Mutating a nanobody against a bacterial HMA domain-containing protein

Target, the HMA domain-containing protein: MSIKIKVNGMSCGHCKDRVEKGLAQLSGVKAVRVDLKAGTAEVEGDVTDDTLRTAIDDLGYTYGGHV

Starting nanobody, numbered sequentially like the target: EVQLLESGGGLVQAGDSLRLSCAASGRTDIIYAMGWFRQAPGKEREFVAAITSSDDSTYYADSVKGRFTISRDNAKNTVYLQMNSLKPEDTAIYYCAADPWYRATPSFGEDAFDYWGQGTQVTVSS

Co-folded model of the target and the binder:
Amino acid sequence: MSIKIKVNGMSCGHCKDRVEKGLAQLSGVKAVRVDLKAGTAEVEGDVTDDTLRTAIDDLGYTYGGHV
Amino acid sequence: EVQLLESGGGLVQAGDSLRLSCAASGRTDIIYAMGWFRQAPGKEREFVAAITSSDDSTYYADSVKGRFTISRDNAKNTVYLQMNSLKPEDTAIYYCAADPWYRATPSFGEDAFDYWGQGTQVTVSS
Repeated sequence: MSIKIKVNGMSCGHCKDRVEKGLAQLSGVKAVRVDLKAGTAEVEGDVTDDTLRTAIDDLGYTYGGHV
Repeated sequence: EVQLLESGGGLVQAGDSLRLSCAASGRTDIIYAMGWFRQAPGKEREFVAAITSSDDSTYYADSVKGRFTISRDNAKNTVYLQMNSLKPEDTAIYYCAADPWYRATPSFGEDAFDYWGQGTQVTVSS
């Protein structure tokens, strides 16, 4: 039920909050955890890679695939 | 990488009050909710109360509503459980727990919490 993705371009503390809130708004997403040090987002819920990629791009970051 | 340390447990009489504390250390920046669970001998661990770090919203099990109050000290990454009008049924080991996940809909099942303290004993004699 969870997927971990790479998110490139998260360079500041506010980036964590932006990504967490942005992904949590997506339909089917129940929980989000961003690790700025690893450059990853872990997403719990029923969501597609295409939806995640689009959301990450819309936030201004680069989708780096599954971890 | 988050450590939780409970304190404040002890032996009291029915009707007394007691305040538990839970200090978080380590990567406290990743904590989105903290709360308390309890486990009486021979019973399942049950949810007691939780508070979210984003807006200090509080949540309580029905069995403690009106008697227990959870609060947070922003400066110290510490939560408190004020327990008033204690009953023998409140006797348990009380565990502090932390949820590192941002959730649009709060969840207070035991599985939602990744980090746990070692517990502090509260005993209420009649």

All structures and outcomes here are computed predictions, with nothing measured in a laboratory.

1. The starting nanobody is the first template. Mutation W101F shrinks its CDR3 residue Trp101, which lies against the target's strand residues Ala31, Val32, Arg33 and Glu42. The candidate scores below the template and has no reliable pose. A single ring probably covers this surface less well than the two of tryptophan.

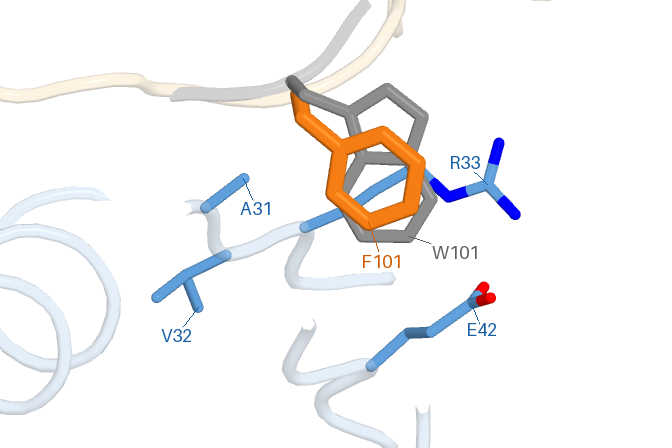
W101F beside target Ala31, Val32, Arg33 and Glu42, with the old side chain in gray, the new one in orange and the target's residues in blue. Each close-up shows one of several predicted models, with close polar atoms joined by dashes; the text counts only contacts that most of the models share.

2. Y32K+W101F adds a change in CDR1, where Tyr32 rests against the target's helical Glu20 and hydrogen-bonds to it. The modelled interface deteriorates, again without a dependable pose. Since W101F is unfavorable alone, this says little about the lysine.

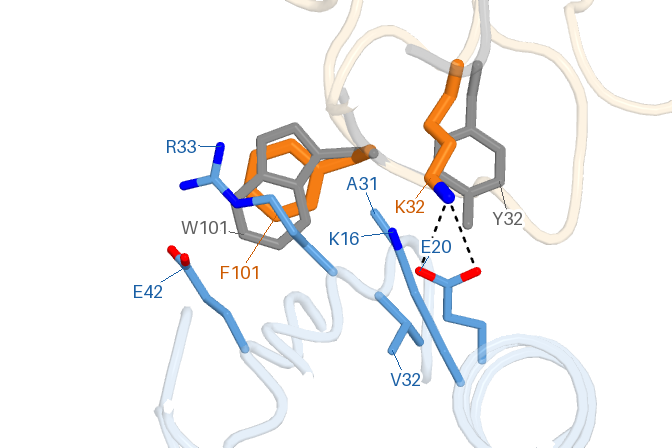
Y32K+W101F with target Lys16, Glu20, Ala31, Val32, Arg33 and Glu42.

3. Y102W+D114N alters two CDR3 residues. Tyr102 sits against the target's helix at Glu20, Lys21 and Ala24 and forms a backbone hydrogen bond with target Val32, while Asp114 only grazes target Arg33. The pair is predicted to be damaging, and the pose is uncertain. Tryptophan may be too bulky here, but the two effects cannot be separated.

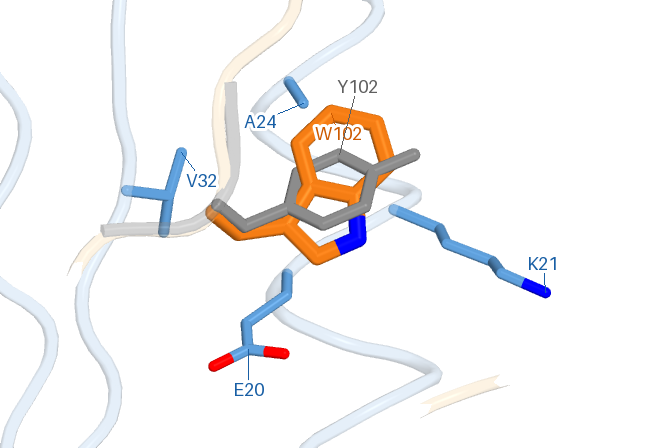
Y102W with target Glu20, Lys21, Ala24 and Val32.

4. Y32E puts an acid in place of the tyrosine that contacts target Glu20. The modelled interface improves. The binder's Glu32 forms a salt bridge with target Lys16, which apparently outweighs the lost packing and the like charge of nearby Glu20. This candidate becomes the template.

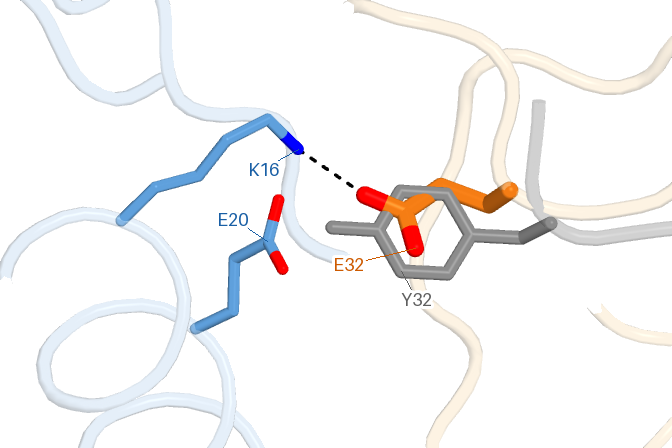
Y32E with target Lys16 and Glu20.

5. Y102Q+D114E replaces the ring against the target helix and lengthens Asp114, which in this template forms a salt bridge with target Arg33. The candidate scores below the template. Glu114 keeps that bridge and Gln102 keeps the backbone bond, but the glutamine packs only against target Glu20. Losing Lys21 and Ala24 is a plausible cause, although neither mutation is tested alone.

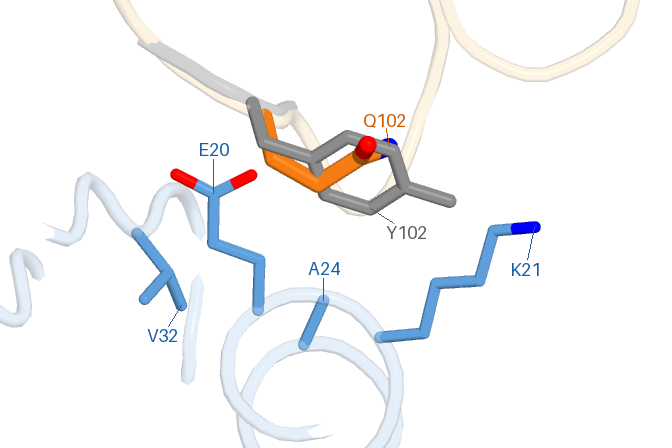
Y102Q with target Glu20, Lys21, Ala24 and Val32.

6. W101F is applied to the Glu32 template, where Trp101 reaches target Glu44 as well as its earlier strand partners. It is predicted to be strongly deleterious, and no trustworthy pose emerges. The interface appears to depend on the broad indole ring in this background too.

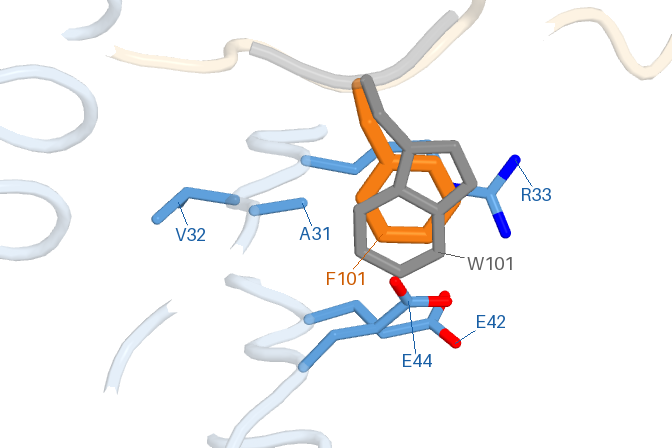
W101F with target Ala31, Val32, Arg33, Glu42 and Glu44.

7. E32W+Y102Q changes both the acid paired with target Lys16 and the ring lying on the target helix. The modelled interface deteriorates sharply, leaving the binder's placement unresolved. Giving up a salt bridge and aromatic packing together could explain this, though the share of each is unknown.

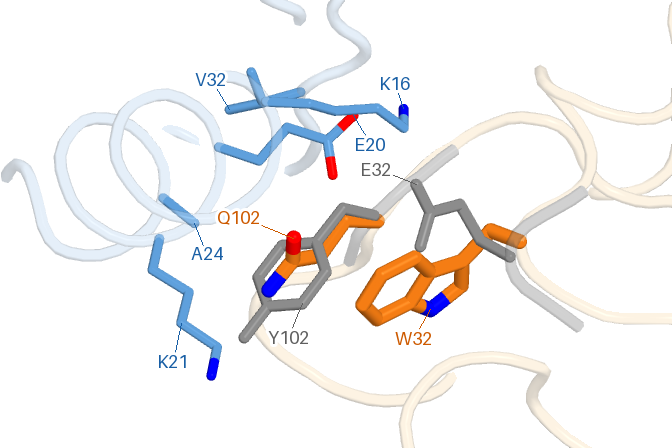
E32W+Y102Q with target Lys16, Glu20, Lys21, Ala24 and Val32.

8. R103G removes a CDR3 side chain that only brushes target Lys30 and Ala31. This is predicted to destabilize the complex greatly, and the pose becomes unreliable. Such light contacts do not explain the loss. Glycine may loosen the loop that positions the binder's Trp101 and Tyr102.

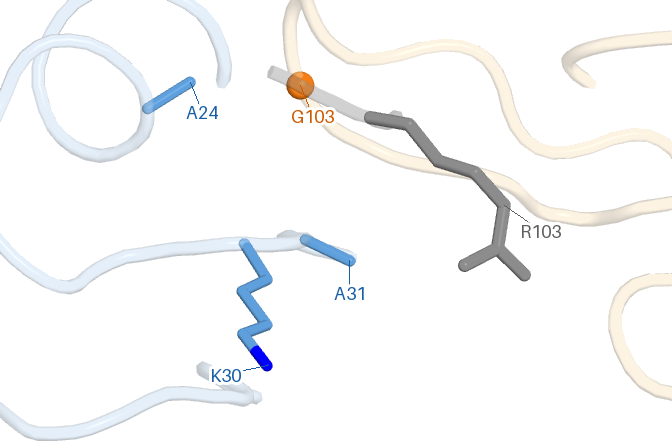
R103G, laid onto the template's pose, with target Ala24, Lys30 and Ala31.

9. D29L makes a CDR1 residue hydrophobic; the original Asp29 has only marginal contact with target Lys16. The candidate scores far below the template and yields no convincing pose. Direct contacts again offer little explanation, but the aspartate might support the loop's shape or attract the lysine from a distance.

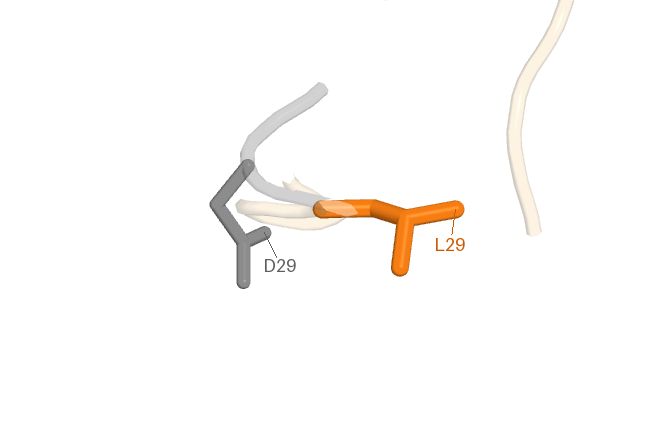
D29L, laid onto the template's pose, with no target residue close enough to be drawn.

10. Y102F removes just the hydroxyl from the tyrosine lying against target Glu20, Lys21 and Ala24. The mutation is predicted to be neutral. Phe102 retains all three contacts and the backbone bond to target Val32, suggesting that the ring does the work. The template keeps its tyrosine.

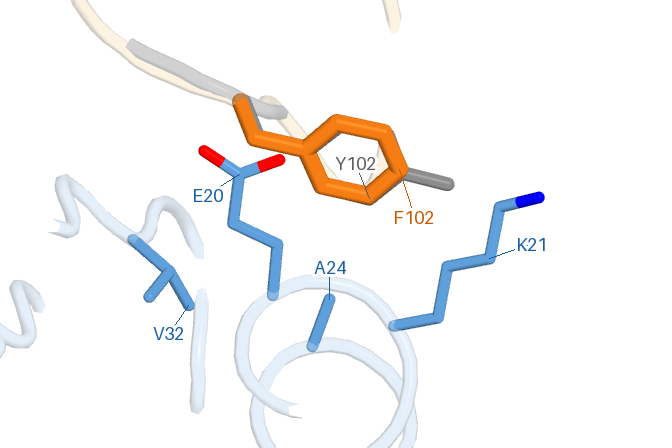
Y102F with target Glu20, Lys21, Ala24 and Val32.

11. Y102T exchanges the same helix-facing ring for a short, branched side chain. It is predicted to be severely damaging, with no well-defined pose. Threonine offers a hydroxyl but probably cannot span the helix surface as tyrosine and phenylalanine do.

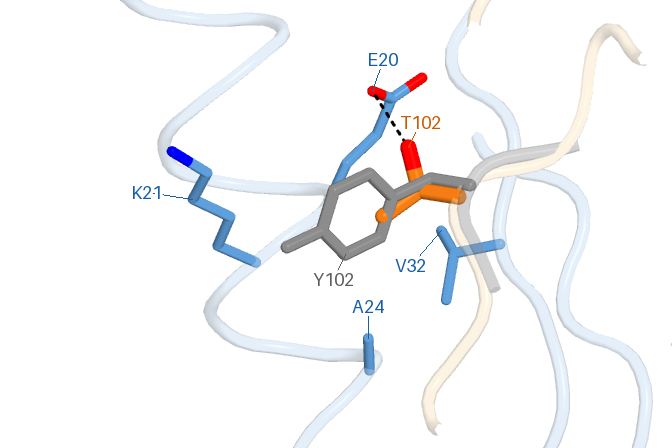
Y102T with target Glu20, Lys21, Ala24 and Val32.

12. E32Y+G109S restores tyrosine in place of the acid paired with target Lys16, and alters Gly109, a CDR3 residue with no lasting target contact. The modelled interface deteriorates. Tyr32 packs against and hydrogen-bonds to both target Lys16 and Glu20, while Ser109 still makes no stable contact. Together with candidate 4, this suggests that the charge pair is worth more than the tyrosine's contacts, although the serine may also contribute.

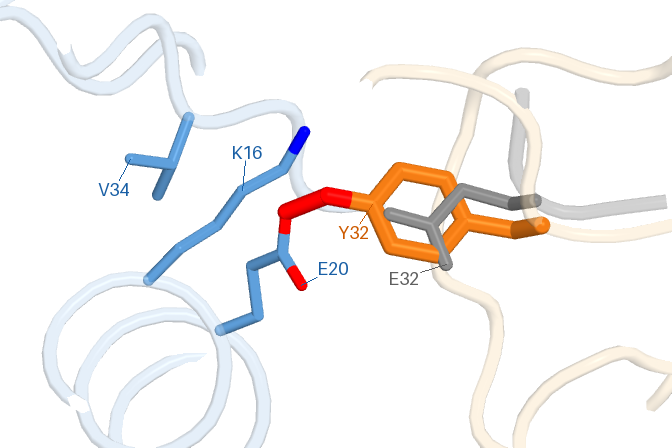
E32Y with target Lys16, Glu20 and Val34.

13. Y102F+R103Y combines phenylalanine against the target helix with replacement of the arginine that skims target Lys30 and Ala31. The pair is predicted to be deleterious. Phe102 keeps the usual contacts, Tyr103 rests on target Ala31, and the binder's Ala104 gains contact with target Ala24. Because Y102F alone is neutral, R103Y is the likely cause. The added packing does not explain the decline; the arginine's charge or its role in the loop may matter.

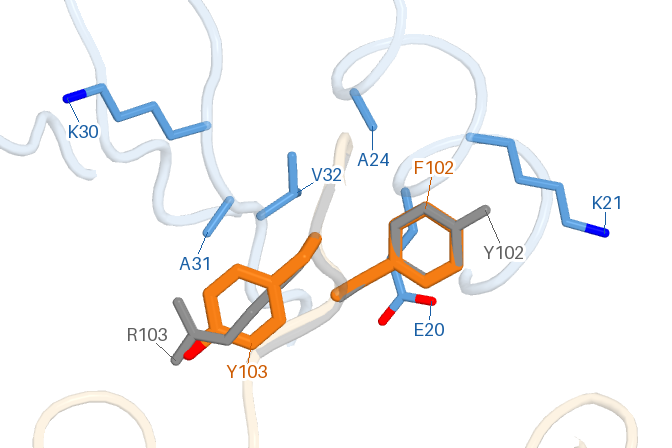
Y102F+R103Y with target Glu20, Lys21, Ala24, Lys30, Ala31 and Val32.

14. A104V enlarges a CDR3 residue that packs against target Lys30 and shares a backbone hydrogen bond with it. The mutation is predicted to stabilize the complex. Val104 preserves both interactions and also reaches target Ala24, so its extra methyl groups probably fill space between strand and helix. It joins Glu32 in the new template.

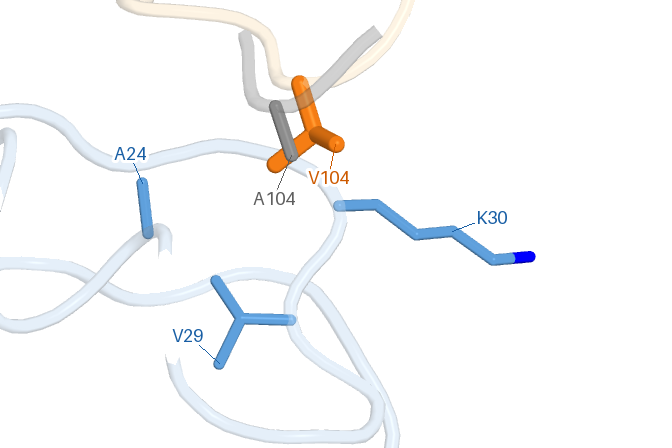
A104V with target Ala24, Val29 and Lys30.

15. W101F is now made alongside Val104, with Trp101 still covering target Ala31, Val32, Arg33, Glu42 and Glu44. The candidate scores below the template. This time the pose holds: Phe101 touches the same residues, and the binder's Arg103 gains a salt bridge with target Glu44. Touching the same partners need not mean covering them equally, and the smaller ring presumably buries less surface.

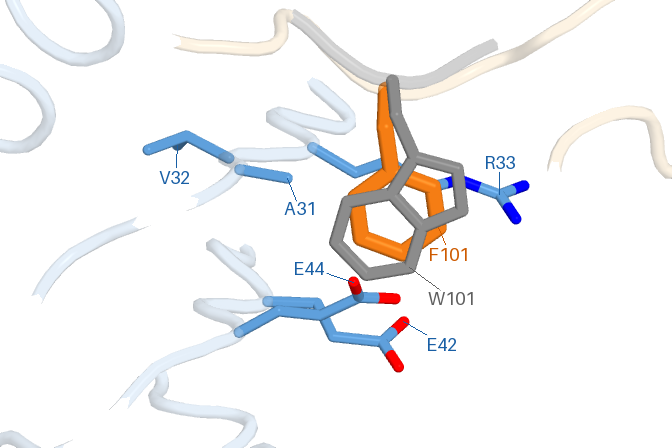
W101F in the Val104 template, with target Ala31, Val32, Arg33, Glu42 and Glu44.

16. P100T+D114Q changes two CDR3 residues that meet target Arg33, Pro100 through packing and Asp114 through a salt bridge. The pair is predicted to be advantageous. Thr100 hydrogen-bonds to Arg33, whereas Gln114 has no persistent target contact. The new bond or a more adaptable backbone may compensate for the lost bridge, but neither mutation can be credited alone. Both enter the template.

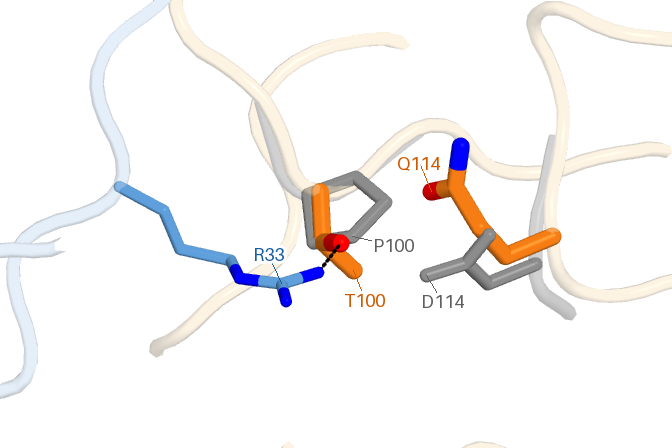
P100T+D114Q with target Arg33.

17. W101H places a smaller, more polar ring on the target strand surface that Trp101 covers, from Ala31 to Arg33 and across to Glu42 and Glu44. The modelled interface deteriorates greatly, and no reliable pose remains. Like phenylalanine, histidine probably provides too little surface, and it is also less hydrophobic.

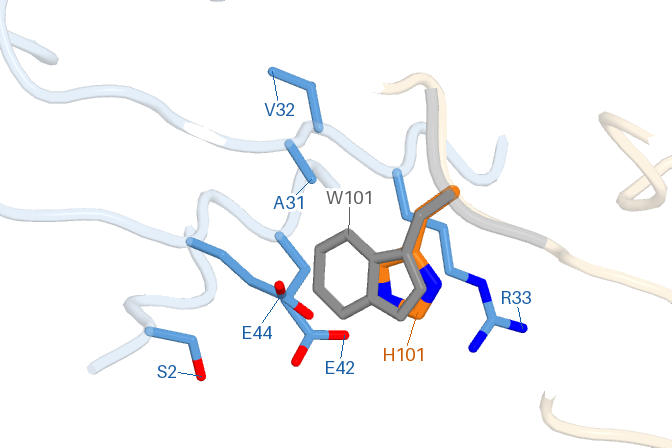
W101H with target Ser2, Ala31, Val32, Arg33, Glu42 and Glu44.

The best design is candidate 16, which carries Y32E+P100T+A104V+D114Q. It scores far above the starting nanobody, and its interface is predicted with confidence.

Final nanobody: EVQLLESGGGLVQAGDSLRLSCAASGRTDIIEAMGWFRQAPGKEREFVAAITSSDDSTYYADSVKGRFTISRDNAKNTVYLQMNSLKPEDTAIYYCAADTWYRVTPSFGEDAFQYWGQGTQVTVSS

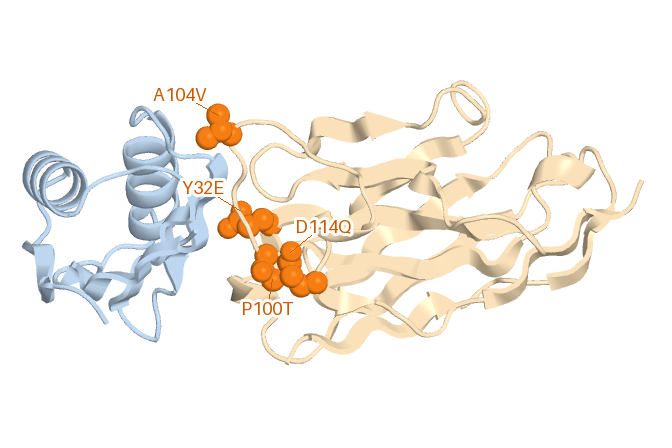
The whole final complex, with the target in pale blue, the binder in pale orange and the side chains that differ from the start as orange spheres.

Against this target, the predictions favor a CDR3 that places two aromatic rings on neighboring surfaces. Binder position 101 prefers tryptophan over the target's strands at Ala31, Val32, Arg33, Glu42 and Glu44. Position 102 takes tyrosine or phenylalanine against the helix at Glu20, Lys21 and Ala24. Valine at 104 adds compact hydrophobic packing against target Ala24 and Lys30, and backbone hydrogen bonds from 102 and 104 tie the loop to target Val32 and Lys30.

Around this core, the predictions favor glutamate at binder position 32 to pair with target Lys16. They also favor threonine at 100, hydrogen-bonded to target Arg33, tested only together with glutamine at 114. The binder's Arg27 forms a salt bridge with target Asp35 in the final model, but its importance is untested.

The changes to avoid, by these predictions, are smaller rings at binder position 101 and threonine at 102; glutamine and tryptophan at 102 also fare poorly, though only in paired mutations. The binder's Arg103 and Asp29 are best retained despite their sparse contacts, and even though Asp29 ends up near the like charge of target Asp35.